# Substitutions in a minibinder against a HEPN domain-containing protein

The target is a HEPN domain-containing protein from Dictyobacter aurantiacus.

Target sequence: MDDASSESLLFHSSSLYGNVVLNFQPSAMSELGVYARAFHNAGQKLADAMFSLPSYHDVDACPIVFLYRHSLELYLKAIVYEGCKIERLDNENHPFPNYLLTQHKLSQFVGDVRKIFNNVGCIWETETEEMRTFDDFVRFVKEFDSVDEGSYTFRYPVKKDAQASVPPHFIFHVPAFCQHMDALLETLDAALTDIQLVYNQRFEIMCDQRPGEMG

Starting binder: MSLSSNNEETQNLVFRKLYRKAMKLKRKGASKDEIMKAVDELMEKYKDVVSPDVLALHRQQIEEALDS

Predicted structure:
Amino acid sequence: MDDASSESLLFHSSSLYGNVVLNFQPSAMSELGVYARAFHNAGQKLADAMFSLPSYHDVDACPIVFLYRHSLELYLKAIVYEGCKIERLDNENHPFPNYLLTQHKLSQFVGDVRKIFNNVGCIWETETEEMRTFDDFVRFVKEFDSVDEGSYTFRYPVKKDAQASVPPHFIFHVPAFCQHMDALLETLDAALTDIQLVYNQRFEIMCDQRPGEMG
Amino acid sequence: MSLSSNNEETQNLVFRKLYRKAMKLKRKGASKDEIMKAVDELMEKYKDVVSPDVLALHRQQIEEALDS
Repeated sequence: MDDASSESLLFHSSSLYGNVVLNFQPSAMSELGVYARAFHNAGQKLADAMFSLPSYHDVDACPIVFLYRHSLELYLKAIVYEGCKIERLDNENHPFPNYLLTQHKLSQFVGDVRKIFNNVGCIWETETEEMRTFDDFVRFVKEFDSVDEGSYTFRYPVKKDAQASVPPHFIFHVPAFCQHMDALLETLDAALTDIQLVYNQRFEIMCDQRPGEMG
Repeated sequence: MSLSSNNEETQNLVFRKLYRKAMKLKRKGASKDEIMKAVDELMEKYKDVVSPDVLALHRQQIEEALDS
């Protein structure tokens, strides 16, 4: 390590309160759910702040939508990852999809998520009539992709071809967006946790059936 | 050590389910009594996954979090 105390302006520890420790070992992929929750919480805080004042700037909705969308993407990836871990208990060679590292299109994940739900026995349970079934969720994801397929629409006012990222006079109700997204993300968080519980229970059963487990 | 009660990761996952349910209801404006009733109902799903002592501790921790 170079003479870090004099060269690291942004990423250094201090004797003062406020240090953060990030440690993603041994598996960084296991942190997808933690990230998803953090981004959802951040979106909720920004939405609360936006509407706590007597007026607001329309563009402040863009980072809110970005944080919610990012949380959704991370939850879907986390579910696929954790579901693949369960499959690997039965088949050590079951692959993890390469797209977990590269893909941002939300509709790309829904097929694998459905497969995981079926394989694990996870039931789609939501509090809203708008997303009562898994097929309703699929339609919601396609709607989101129609607006923000590449995860750029709410981070940049232009697309890569220099056209505006949204259609002219694009209008939406931010509180309604947040209400529906909160319900969806809470449903996905509950499902992810159930999938993780299934993994732990099956792993414990497998270990109890093997010689040398616990001695 | 019992099979159901010794897995700290499983205990932590169950706590997160209960805690997230409670905080969701708090955000929606539910009263503490309404929240704890919903938590108690959800705990029934996990009575065979973690021990009653762990669930009681989880419940106490959530109730204390609602008071802060």

Every structure and outcome here comes from computational prediction, with nothing measured in the lab.

## Trial 1: R27H/K45N

R27H/K45N ranks lower than the starting design, which remains the parent. The substitutions remove a positive charge from each of the binder's first two helices. Neither design docks reliably, so contacts cannot explain the difference.

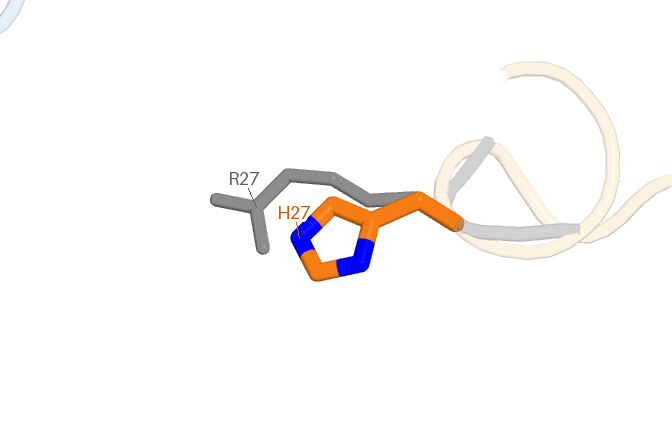
R27H, with the old binder overlaid on the new pose and no target residue near enough to draw; close-ups show old side chains in gray, new ones in orange and target residues in blue. Dashes in these pictures mark polar contacts in a single prediction; the text follows the consensus of the predictions, so the two can differ.

## Trial 2: R16G

R16G is a predicted loss and is dropped. Glycine removes a charged side chain from helix 1 and tends to destabilize helices, but without a dependable pose the cause is uncertain.

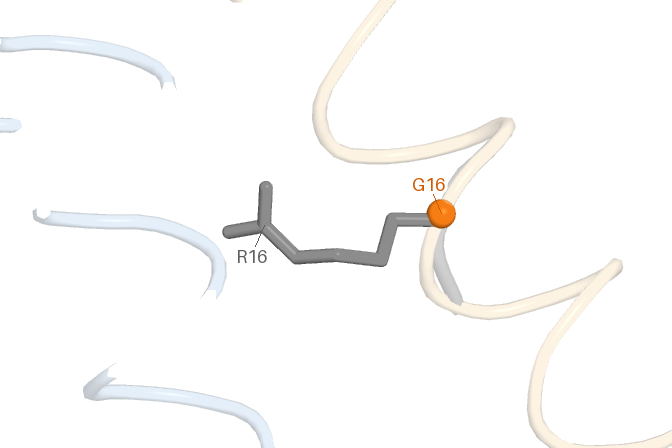
R16G, with the old binder overlaid on the new pose and no target residue in range.

## Trial 3: L13M

L13M scores below the parent and is not kept. A branched hydrophobic side chain on helix 1 becomes a more flexible one, and the binder's placement is still too uncertain to interpret.

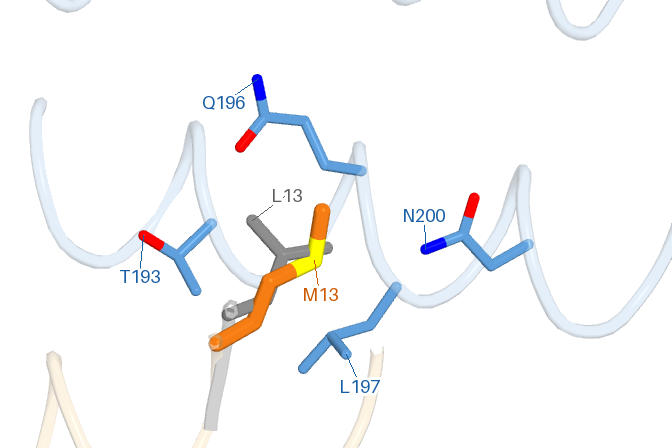
L13M with target T193, Q196, L197 and N200.

## Trial 4: L13F/R16F

Predicted affinity is lower with L13F/R16F. Two aromatic rings a turn apart on helix 1 fail to give the binder a settled position, and the starting design stays the parent.

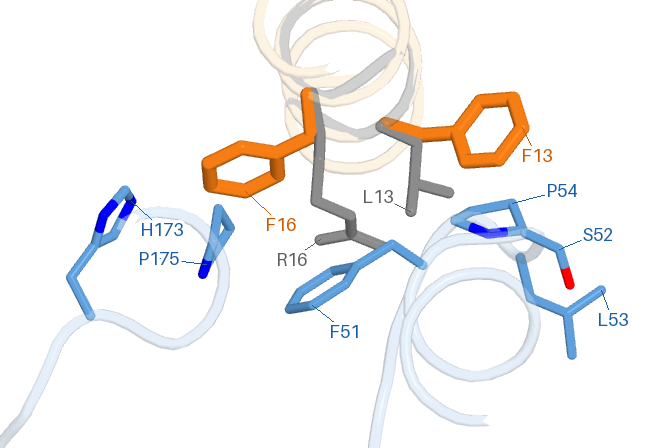
L13F/R16F, with the old binder overlaid on the new pose, beside target F51, S52, L53, P54, H173 and P175.

## Trial 5: K17R/K24R

K17R/K24R brings a large predicted gain and becomes the parent. The binder now docks convincingly through helix 1. Its R17 rests against target A190, while its R24 forms a salt bridge with target E127 and lies against D182 and E186.

The net charge is unchanged, so the gain probably comes from the side chains' shape. Arginine reaches farther than lysine, and its flat guanidinium group can both pack and donate several hydrogen bonds, which suits an acidic surface. The share of each substitution is unknown.

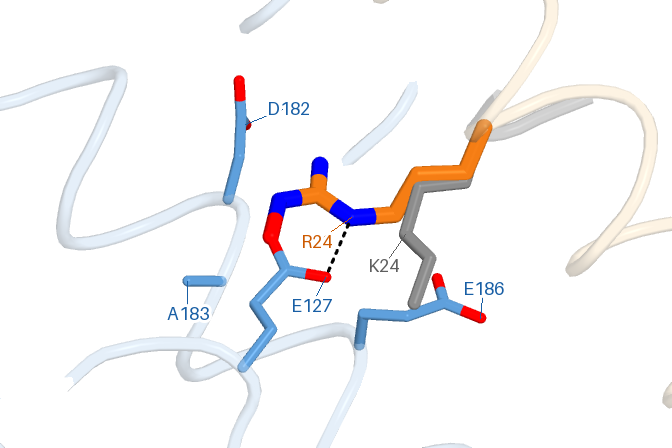
K24R with target E127, D182, A183 and E186.

## Trial 6: V14P/R20E

V14P/R20E ranks far below the parent and is discarded. In the parent, binder V14 touches target L197. Binder R20 forms salt bridges with target E186 and D189 and lies against target R37 despite their like charges.

After the substitutions, the reliable pose is gone. Proline may break helix 1, and glutamate would put negative charge beside two carboxylates. Either could account for the loss.

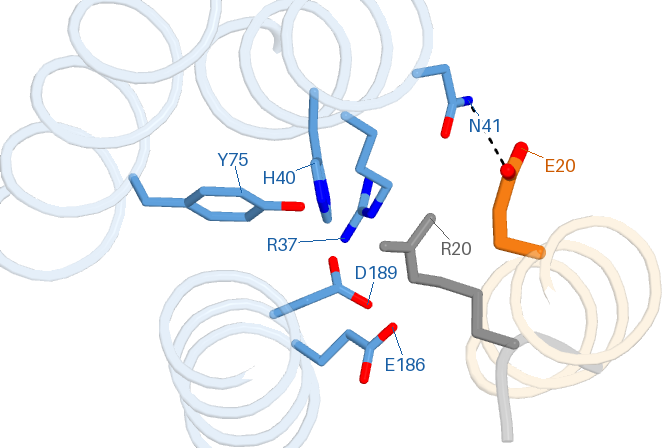
R20E with target R37, H40, N41, Y75, E186 and D189.

## Trial 7: N6I

With N6I, the design is expected to be a stronger binder, and it becomes the parent. N6, early in helix 1, has no lasting contact with the target, whereas I6 nestles against target N200, F203 and E204. Binder M1 also gains contact with target F203, and binder L3 with C207.

A hydrophobic side chain plausibly suits the phenylalanine ring here and helps seat the binder's N-terminus.

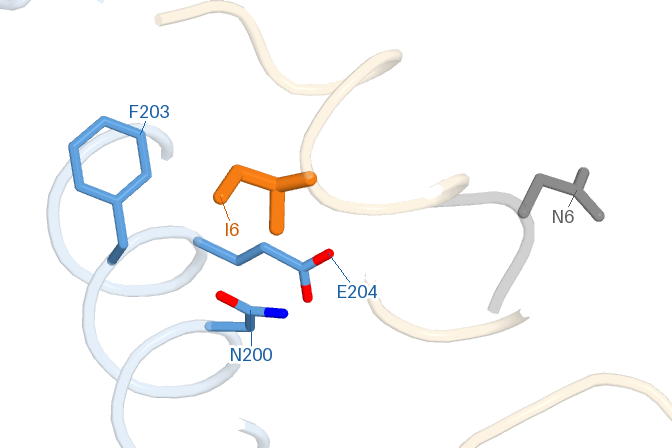
N6I, with the old binder overlaid on the new pose, beside target N200, F203 and E204.

## Trial 8: T10I/K28H

T10I/K28H causes a large predicted loss, so the parent stands. On helix 1, T10 touches target L197 and hydrogen-bonds to N200. I10 packs against L197, N200 and Q201, but its side chain cannot make that bond. Farther along the helix, K28 has a salt bridge with target E127, while the shorter, mostly neutral H28 holds no stable contact.

The extra packing apparently does not make up for the lost polar interactions, though the two substitutions cannot be weighed separately.

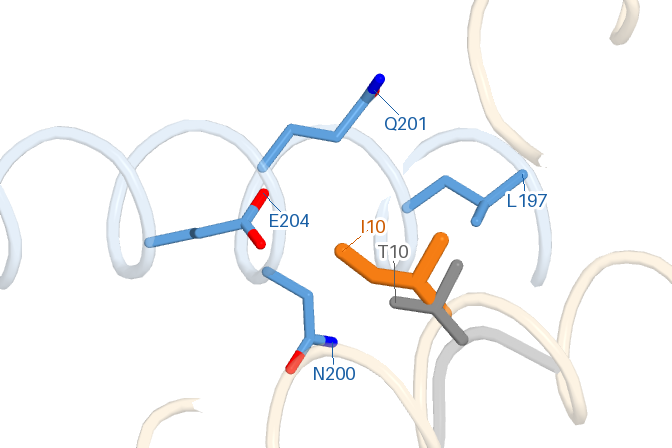
T10I with target L197, N200, Q201 and E204.

## Trial 9: R17E/R20K

Predicted affinity is far lower with R17E/R20K, and the pair is rejected. In the current parent, binder R17 has a salt bridge with target E186 as well as its contact with A190. E17 instead touches and hydrogen-bonds to target T193, with its negative charge close to D189. K20 keeps the salt bridge with D189 but loses the arginine's bridge to E186 and its packing.

Binder R24 also loses its contacts with target E127, D182 and E186. New contacts from binder L3 to target F203, and from binder L13 and R16 to target T193, do not compensate. The likely problem is a weakened hold on the whole acidic patch.

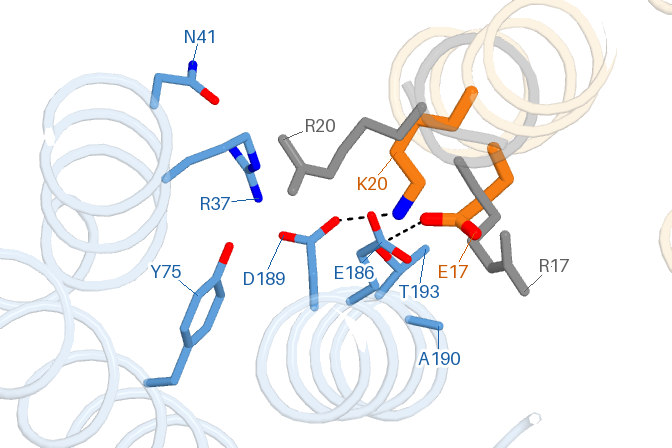
R17E/R20K with target R37, N41, Y75, E186, D189, A190 and T193.

## Trial 10: E9D/T10N

E9D/T10N scores above the parent and replaces it. On helix 1, E9 only grazes target N200, while the shorter D9 hydrogen-bonds to it. N10 preserves both the threonine's contact with target L197 and its hydrogen bond to N200.

Two neighboring binder residues now engage the same target asparagine. The added bond is a plausible source of the gain, but neither substitution is tried alone.

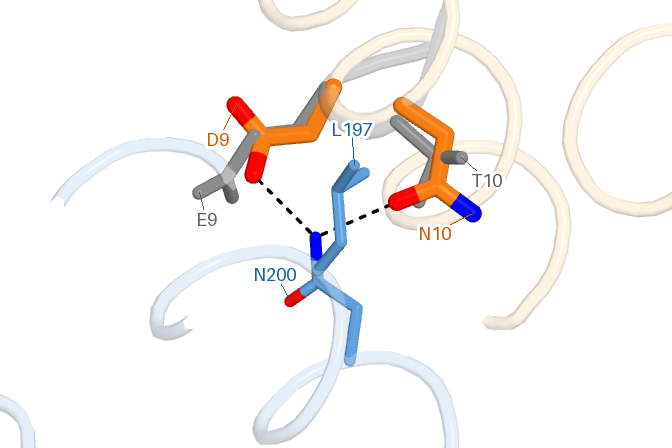
E9D/T10N with target L197 and N200.

## Trial 11: R24F

R24F ranks level with the parent and is not adopted. The ring lies against target D182, A183 and E186, preserving the arginine's packing but giving up its salt bridge with E127.

Nearby binder residues rearrange. K21 pairs with target E127 as K28 lets go, R17 gains a salt bridge with D189, and R20 trades its bridge to E186 for a hydrogen bond to H40. These shifts may offset the missing charge, and they suggest that a large, flat side chain can serve at position 24 without being basic.

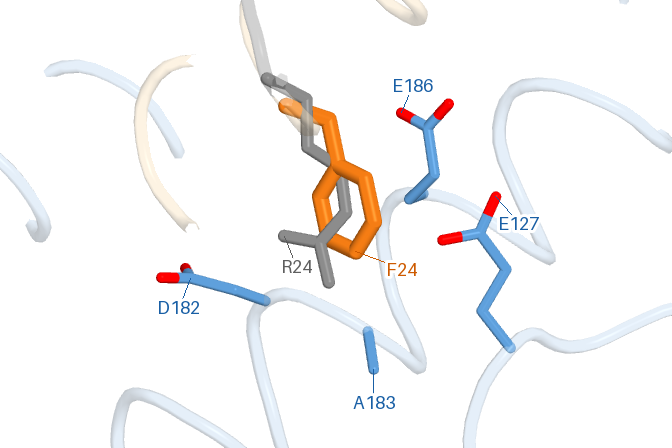
R24F with target E127, D182, A183 and E186.

## Trial 12: K21R

K21R leaves predicted affinity about the same, and the parent is retained. K21 on helix 1 only brushes target E186, and R21 is just as marginal against E127 and E186. Arginine seems to add little at this edge of the interface.

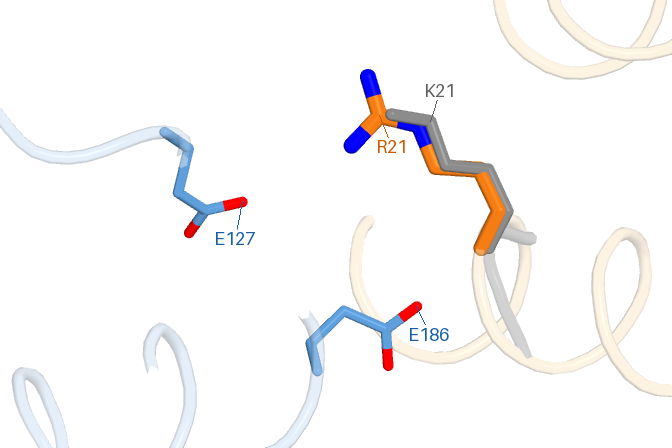
K21R with target E127 and E186.

## Trial 13: S31T

S31T makes no appreciable difference to the ranking and is set aside. The position is in a binder loop, where neither serine nor threonine consistently reaches the target.

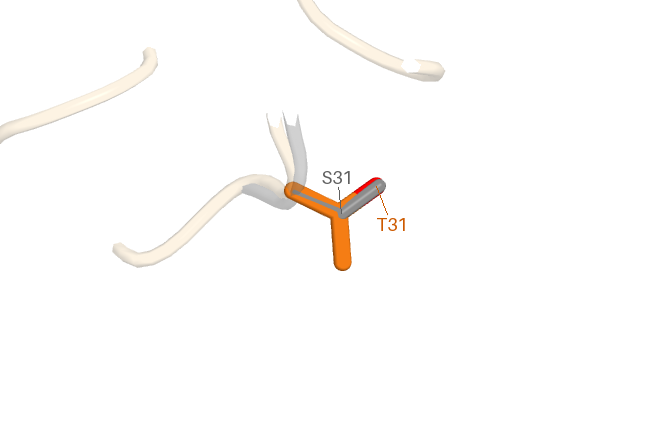
S31T, with no target residue close enough to show.

## Trial 14: F15Y

F15Y scores on a par with the parent, which stays. Neither ring at this helix 1 position engages the target. Binder R20 is no longer close to the like charge of target R37, but this brings no evident benefit.

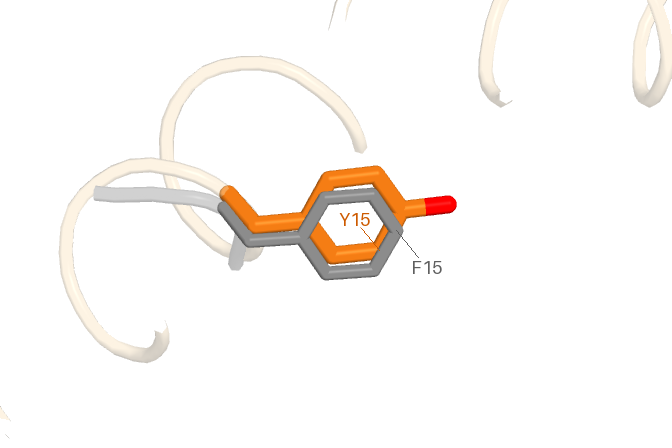
F15Y, with no target residue in range.

## Trial 15: K21R/I62V

K21R/I62V is predicted to bind about as well as the parent and is not carried forward. R21 again only skims target E127 and E186. Position 62, on helix 3, makes no steady contact as isoleucine or valine, and the missing methyl group appears to be tolerated.

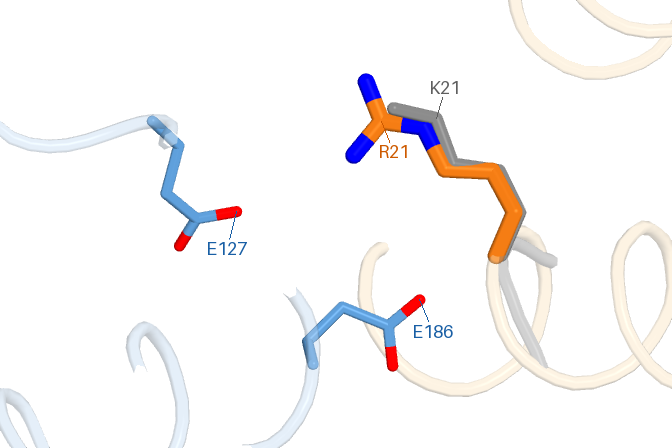
K21R with target E127 and E186.

## Trial 16: R20Y/K45F

With R20Y/K45F, the design is expected to be a much weaker binder, and it is discarded. Y20 packs against target R37, H40 and D189 and hydrogen-bonds to H40, but lacks the arginine's salt bridges with E186 and D189. On helix 2, K45 pairs with target D194, which F45 scarcely reaches.

Elsewhere, binder R24 gains a salt bridge with target E186, binder V49 meets target L197, and binder R16 loses its packing on target R37. Removing two positive charges that face carboxylates probably outweighs the new contacts, though the cost of each is unresolved.

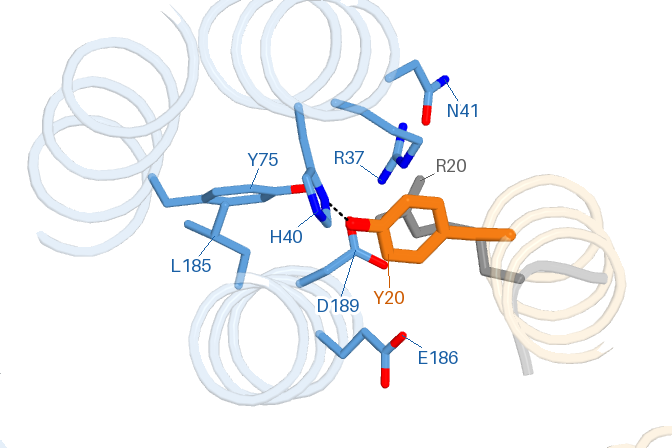
R20Y with target R37, H40, N41, Y75, L185, E186 and D189.

## Trial 17: E8A

E8A is neutral in the ranking, and the parent is unchanged. Although next to D9 on helix 1, position 8 has no persistent target contact with either side chain.

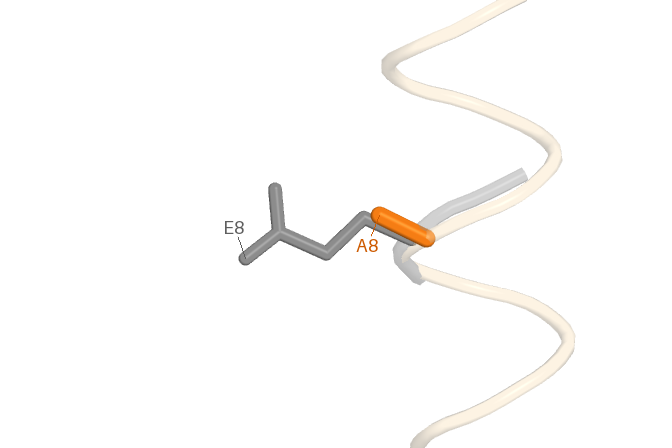
E8A, with no target residue near enough to draw.

## Final design

The best design is the one from trial 10, carrying N6I/E9D/T10N/K17R/K24R. It ranks far above the start and has a confidently predicted interface.

Final binder: MSLSSINEDNQNLVFRRLYRKAMRLKRKGASKDEIMKAVDELMEKYKDVVSPDVLALHRQQIEEALDS

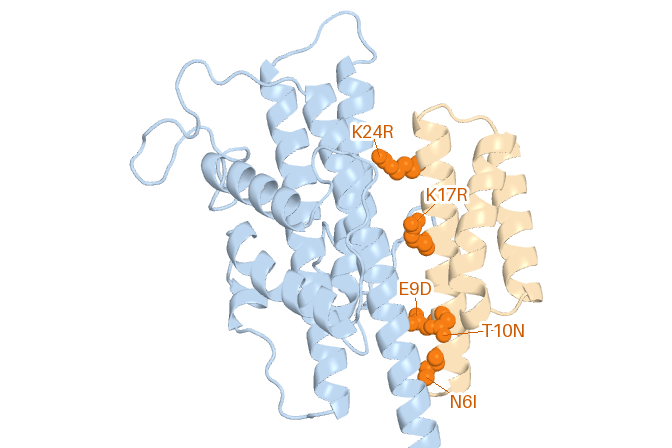
The final complex, with the target in pale blue, the binder in pale orange and the side chains that differ from the start as orange spheres.

## What this target wants from a binder

The predictions favor a long helix that is hydrophobic at its start and basic toward its end. At the N-terminal end, binder I6 covers target N200, F203 and E204, supported by M1 and L3. Short polar side chains at binder positions 9 and 10 hydrogen-bond to target N200. Binder N10, L13, V14 and Y46 gather around target L197, and Y46 also hydrogen-bonds to D194.

Farther along, the favored design has arginine at 17 and 20, facing target E186 and D189. Position 24 accepts arginine or phenylalanine against target D182 and E186. Binder R27, K28 and K45 add salt bridges to target D48, E127 and D194, respectively. The substitutions tried at binder positions 8, 15, 21, 31 and 62 matter little.

The predictions argue against acidic residues at 17 or 20, proline within helix 1, and trading salt bridges or the hydrogen bond at position 10 for hydrophobic bulk, with position 24 as the exception. These cautions rest on paired substitutions, so the cost of each alone remains an inference.